The nanobody covered a mixed surface on a Campylobacterales toxin, where a helix bearing lysines and hydrophobic side chains lay beside strands and loops that presented tyrosine, proline and aspartate.

The toxin sequence, possibly a single domain of the protein, was: MITYGKEKNELLKQSRGIGFEEIIAAIDAGKVLDVYDHPDQVNYSGQKIYVVEALEYVYLIPFICNEEGIFLKTIIPSRKAKKIYKGDTNV

The starting nanobody was: QVQLQESGGGLVQAGGSLRLSCAASGSDIIFLYEGWYRQAPGKQRELVAVIIEEDTSYADSVKGRFTISRDNAKNTVYLQMDSLRPEDTAVYYCNAFYSRGGGVDYWGQGTQVTVSS

Structure prediction before any mutation:
Amino acid sequence: MITYGKEKNELLKQSRGIGFEEIIAAIDAGKVLDVYDHPDQVNYSGQKIYVVEALEYVYLIPFICNEEGIFLKTIIPSRKAKKIYKGDTNV
Amino acid sequence: QVQLQESGGGLVQAGGSLRLSCAASGSDIIFLYEGWYRQAPGKQRELVAVIIEEDTSYADSVKGRFTISRDNAKNTVYLQMDSLRPEDTAVYYCNAFYSRGGGVDYWGQGTQVTVSS
């Protein structure tokens, strides 16, 4: 079960043109390129970050994994991640 | 041979300010995030601040006083430290993370910050 904050999703759609629906579709399609622990485990204990390819770009998706499933926190567009995982291919 | 080099440390009176810099050299490696850590005498190294793209986070003890930022053109990360307190005295370390290959953390050698009362 993958969930997210409804209000956060609307803000992301308005500000970034992408919402969690597109991220979830990409995850279901096997487009998770990597995953690692959030570097700030004091403020974000147990939080991890997906590296997700969606809409011809790469995003970092902080999330919490608990007994109820995965809760997505936000969507961070990442030029650095695109270069690391997809290479410098005519951006 | 990636190297991280801190600069900007020194002695300052309480209430003062310092700006630390961390420059990466020796490779075109792209870091997914960068951060600052510190280690005071007799204590374990602790996270001070981290930056992931436009997102920043801070230890509670420095929120509102310290600001992490990045200049992508100079490949340099900064830590602006304002309203310094004696308890901020520590060696400050720059950290950068490369996420491929299971993840590799790179560290600078550290720069001493001493805040006198």

All structures and effects on binding were computed rather than measured, and may be mistaken. Residues were numbered sequentially along each chain, not by an antibody scheme, and belong to the nanobody unless assigned to the toxin. Each mutant was built on and compared with the reference, the best design up to that point.

A59L/R100S was predicted to be beneficial. In CDR3, R100 had rested against toxin I84 and Y85 and hydrogen-bonded to the I84 backbone, whereas serine only grazed them. However, S99 and the G101 backbone gained hydrogen bonds to toxin D34, and S99 now bonded to toxin Y85 through backbone instead of side chain. L59 made no lasting contact. The smaller residue at 100 may have let the loop settle, although neither change was tested alone. This mutant became the reference.

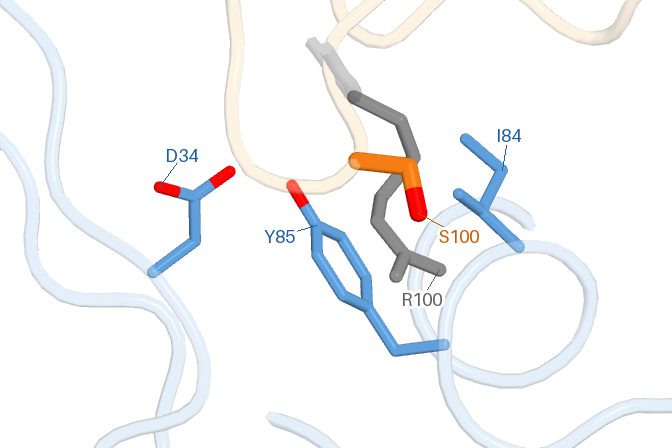
R100S beside toxin D34, I84 and Y85, with the old side chain gray, the new one orange and toxin residues blue. Each close-up shows one of several predicted models, with close polar atoms joined by dashes; a bond that most other predictions lack is treated as absent in the text.

I30V/S57A/Y98P was expected to reduce affinity sharply, and gave no reliable model of the complex. I30 had lain against toxin K80, K83 and I84, and Y98 against I84. Alanine could not keep the hydrogen bond from S57 to toxin D40, and proline may have distorted CDR3.

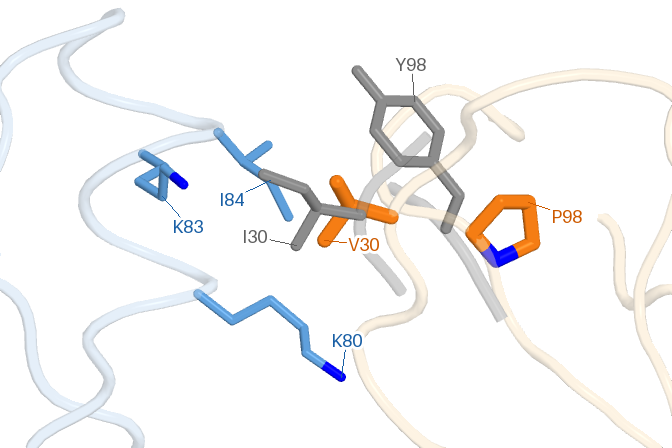
I30V and Y98P with toxin K80, K83 and I84.

For E34Y/I52L, the prediction was deleterious. E34 had formed a salt bridge with toxin K80, which tyrosine only brushed, and E53 also lost its packing against that lysine. Leucine at 52 kept the contact with toxin P39, so the lost charge pair seemed the likelier cause.

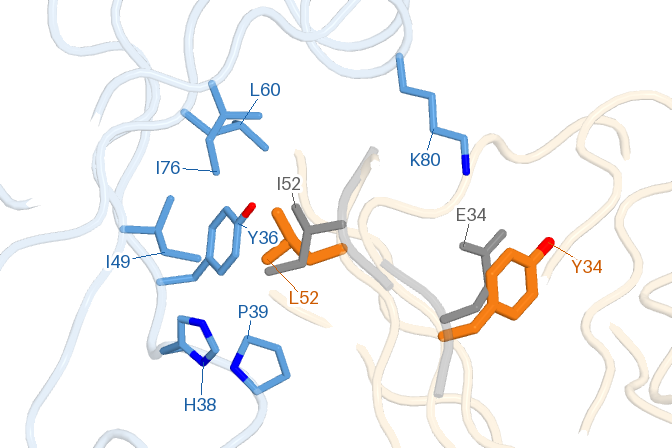
I52L and E34Y with toxin residues including P39 and K80.

I52Q/F97N was predicted to be strongly deleterious, with no dependable binding geometry. I52 had rested on toxin P39 and F97 on toxin Y36. Polar amides were probably poor partners for these rings, though the two changes could not be separated.

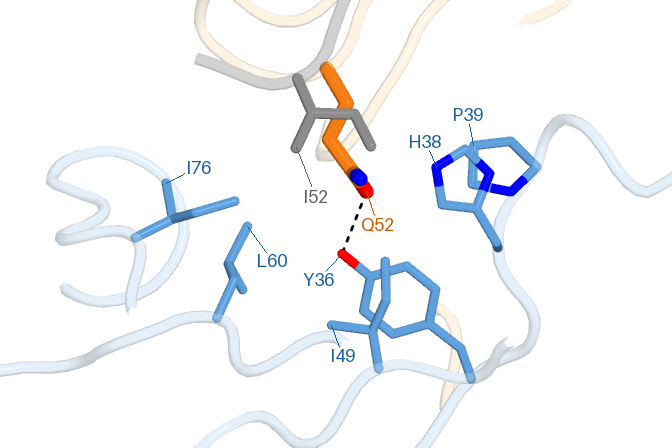
I52Q near toxin Y36, H38 and P39.

S100D was expected to reduce affinity. Like serine, aspartate made only glancing contact with toxin D34, I84 and Y85, so the contacts offered no explanation. Repulsion from D34 was one possibility.

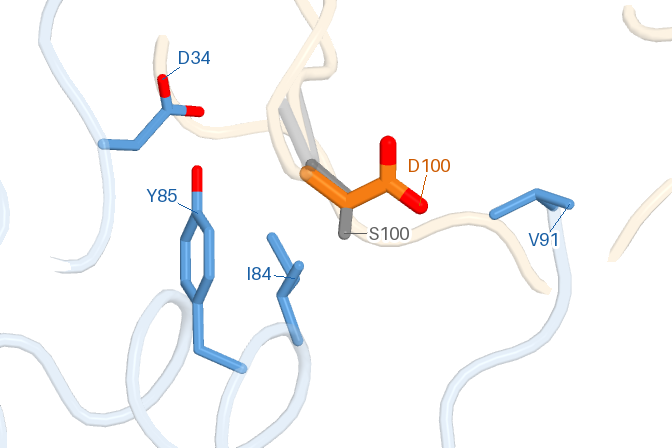
S100D beside toxin D34, I84 and Y85.

A large loss of affinity was predicted for S57K/F97L, which could not be placed reliably on the toxin. Lysine might seem a good match for toxin D40, but it was much longer than the serine that had bonded there. Leucine, meanwhile, removed an aromatic partner of toxin Y36. Either could have been responsible.

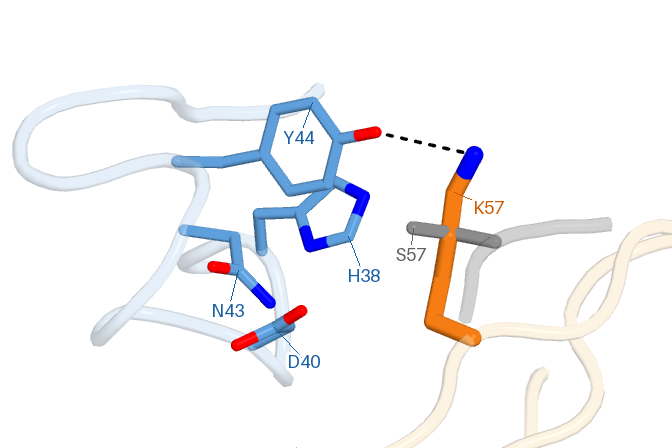
S57K near toxin D40, N43 and Y44.

F31Y/Y98E was predicted to be highly deleterious. Y31 gained a backbone hydrogen bond to toxin K80, and D55 a salt bridge to toxin R16. But glutamate gave up the contact of Y98 with toxin I84, and both S99 and G101 lost their bonds to toxin D34. The gains apparently did not make up for a loosened CDR3.

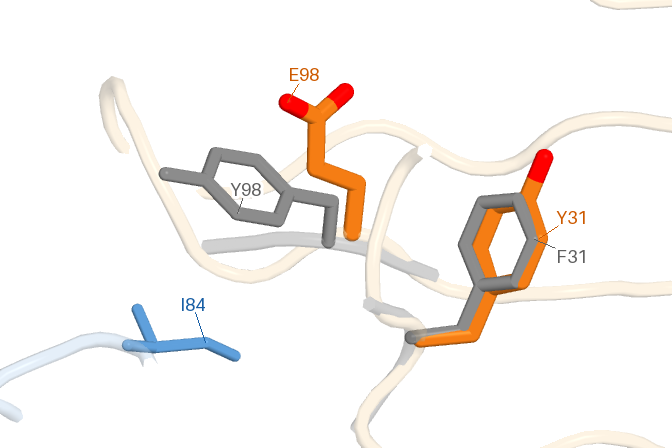
F31Y and Y98E with toxin I84.

L32F was expected to reduce affinity severely, and no trustworthy complex emerged. L32 in CDR1 had nestled among toxin Y36, A81 and I84. The larger, rigid ring probably did not fit this hydrophobic hollow.

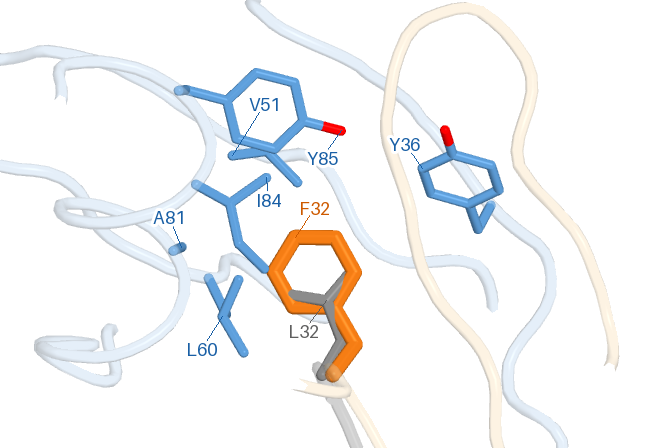
L32F among toxin residues including Y36, A81 and I84.

F31W/D55N/S99D was predicted to be very deleterious and left the binding mode uncertain. F31 and D55 had made only marginal contacts, but S99 had hydrogen-bonded to toxin D34. Aspartate at 99 would have set two acids together, a plausible but unisolated cause.

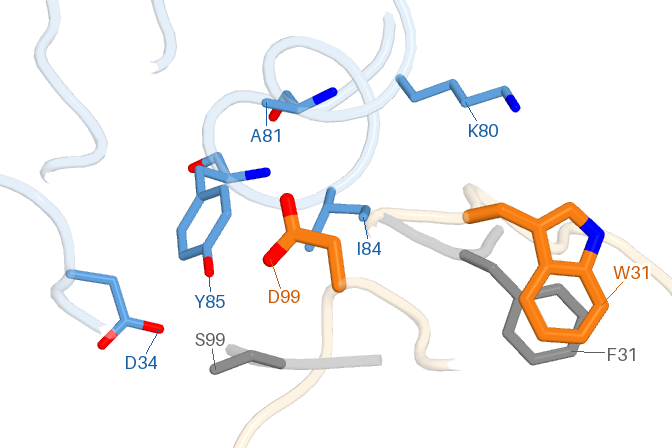
S99D and F31W, laid onto the reference pose, near toxin D34, K80 and Y85.

With F31N, affinity was expected to fall steeply, and the complex could not be modelled convincingly. F31 had hardly reached toxin K80, so lost contacts did not account for this. The ring may instead have supported the shape of CDR1.

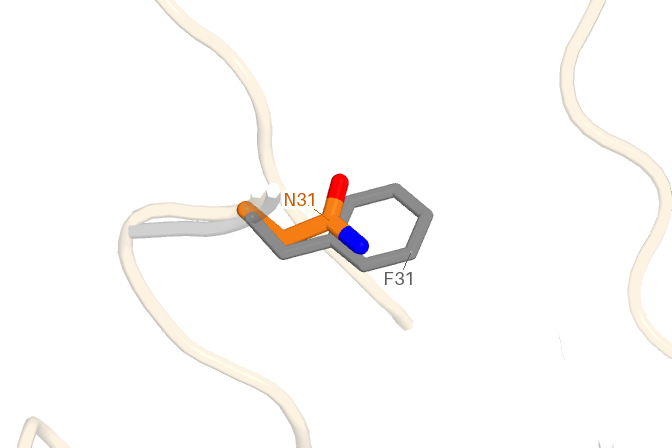
F31N, with no toxin residue close enough to be drawn.

The prediction for L32A/S99D/G101R was strongly deleterious, without a credible bound arrangement. Alanine would have underfilled the hollow at toxin Y36, A81 and I84. The other changes altered the residues bonded to toxin D34, introducing a like charge and replacing a flexible glycine.

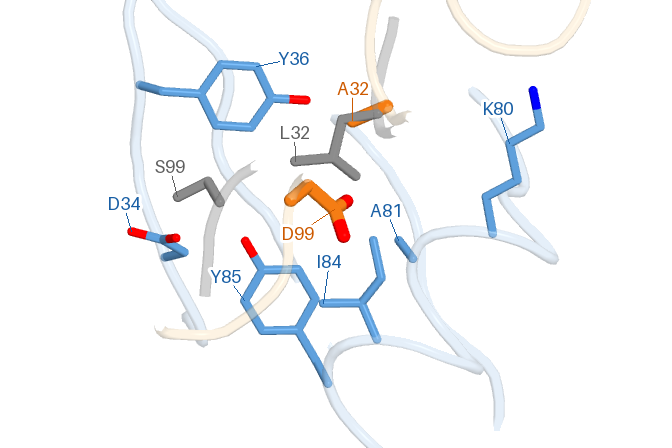
S99D and L32A, laid onto the reference pose, near toxin D34, Y36, A81 and I84.

I30V/I52M/S100G was expected to reduce affinity greatly. Valine kept the helix contacts of I30, but methionine left toxin P39 for toxin Y36, I49 and L60. With glycine at 100, the bonds from S99 and G101 to toxin D34 also disappeared. Either rearrangement could have been costly.

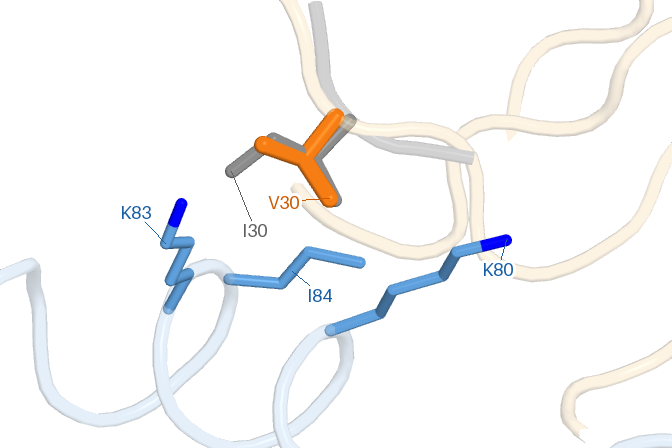
I30V against toxin K80, K83 and I84.

E53Y/D55I/S100I was predicted to be markedly deleterious and had no well-defined position on the toxin. E53 had lain along toxin I76, S78 and K80 and hydrogen-bonded to S78, a fit that tyrosine was unlikely to reproduce. D55 and S100 had made little contact, though their replacements may also have contributed.

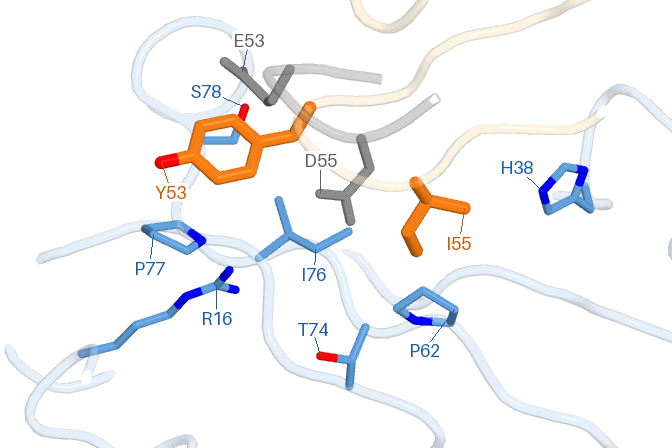
E53Y and D55I near toxin R16, I76 and S78.

I52K/G102Y was expected to bring a major reduction in affinity, and no reliable complex was obtained. Lysine put a charge where isoleucine had met toxin P39. Tyrosine may have crowded the spot where G102 had skimmed toxin D34.

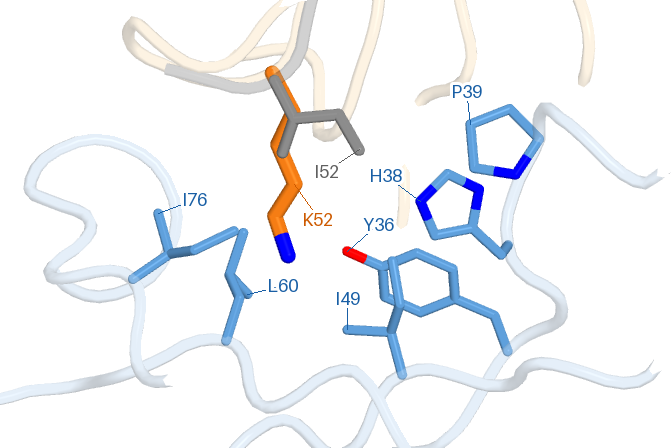
I52K, laid onto the reference pose, near toxin Y36, H38 and P39.

I30V alone was expected to enhance affinity. Valine retained toxin K80 and I84 but no longer lay against K83. No new contact explained the gain, although the shorter side chain may have sat more comfortably on the helix. The result suggested that the accompanying changes had caused the earlier losses in mutants containing I30V. This mutant became the reference.

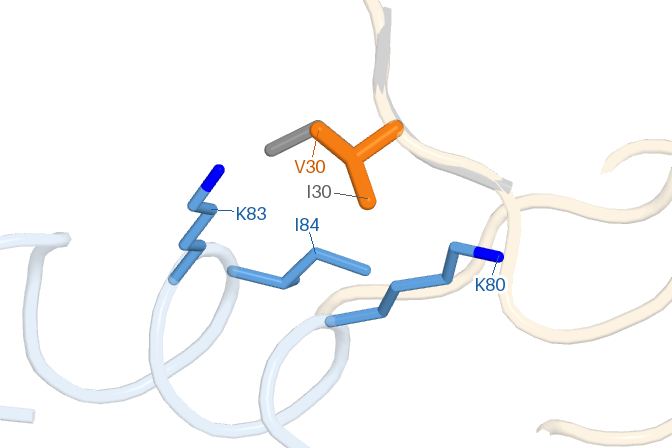
I30V beside toxin K80, K83 and I84.

D28N/D55L/Y98R was predicted to be beneficial. Leucine settled against toxin I76, which aspartate had only grazed, and R98 kept the contact with toxin I84, presumably through its aliphatic stem. Like D28, N28 made no persistent contact. S57 also gained packing against toxin D40, and R70 against toxin K80. The added hydrophobic contact at 55 was a plausible contributor, but no change was isolated. All three were carried into the new reference.

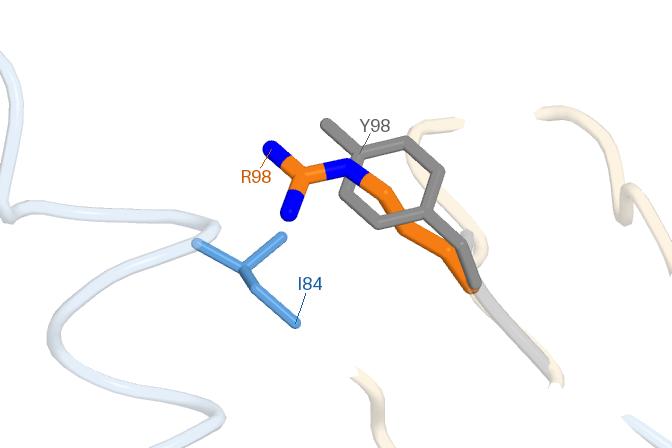
Y98R beside toxin I84.

F31Y/L32M was expected to reduce affinity substantially. Y31 remained at the margin of the interface. Methionine kept toxin Y36, A81 and I84 but exchanged Y85 for L60, and G101 lost its bond to toxin D34. A different fit in the hollow may have shifted CDR3, although F31Y had accompanied the loss of that bond before.

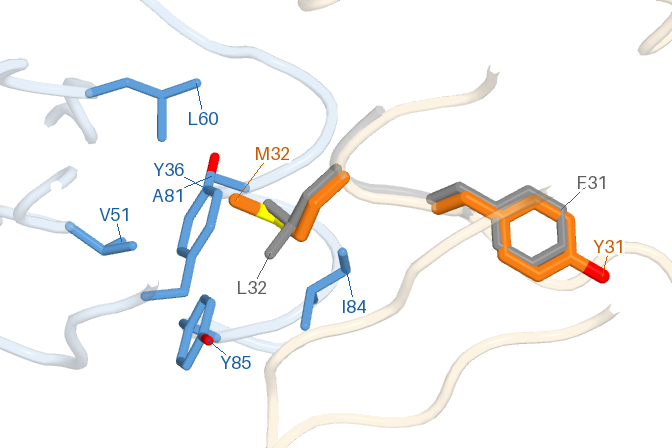
L32M and F31Y with toxin residues including Y36, L60, I84 and Y85.

V30T/E54G was predicted to be strongly deleterious. Threonine kept the contacts of valine with toxin K80 and I84, but glycine abolished the salt bridge from E54 to toxin R16. A new hydrogen bond from E53 to the toxin K80 backbone did not compensate. The lost charge pair was the more visible explanation, though a hydroxyl beside I84 may also have been unfavorable.

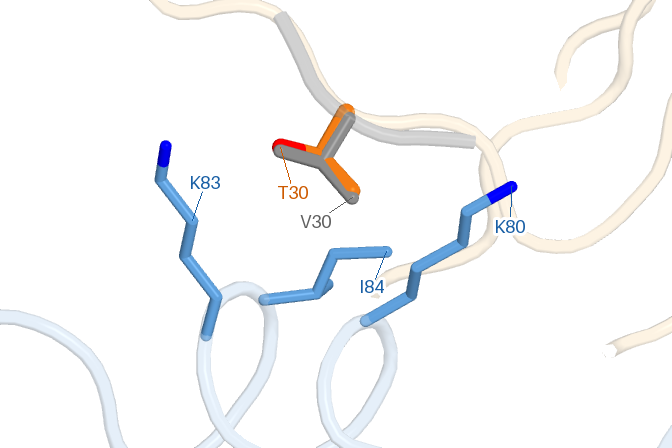
V30T against toxin K80, K83 and I84.

The best design overall carried D28N/I30V/D55L/A59L/Y98R/R100S. Its interface was modelled with confidence, and it was expected to have much higher affinity than the starting nanobody.

Its sequence was: QVQLQESGGGLVQAGGSLRLSCAASGSNIVFLYEGWYRQAPGKQRELVAVIIEELTSYLDSVKGRFTISRDNAKNTVYLQMDSLRPEDTAVYYCNAFRSSGGGVDYWGQGTQVTVSS

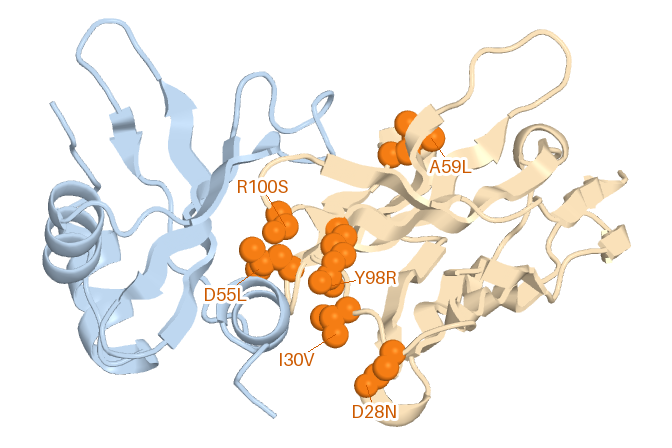
The final complex, with the toxin pale blue, the nanobody pale orange and side chains differing from the start shown as orange spheres.

The predictions favored closely sized hydrophobic side chains on the toxin's nonpolar patches: valine at 30 against K80 and I84, leucine at 32 among Y36, A81 and I84, isoleucine at 52 on P39, and leucine at 55 on I76. Aromatic Y33 and F97 covered toxin Y36, while tyrosine or arginine at 98 could reach toxin I84. Phenylalanine was preferred at 31 despite its scant contact.

Among polar groups, the predictions favored E53 at toxin S78, E54 opposite toxin R16, S57 at toxin D40 and N43, and a small serine-serine-glycine stretch at 99–101 bonded to toxin D34. Keeping E34 was also preferred, although its salt bridge was not evident in the final model. They argued against an aromatic ring at 32, acids near toxin D34 and, less certainly because those changes came with others, polar or charged residues against toxin P39.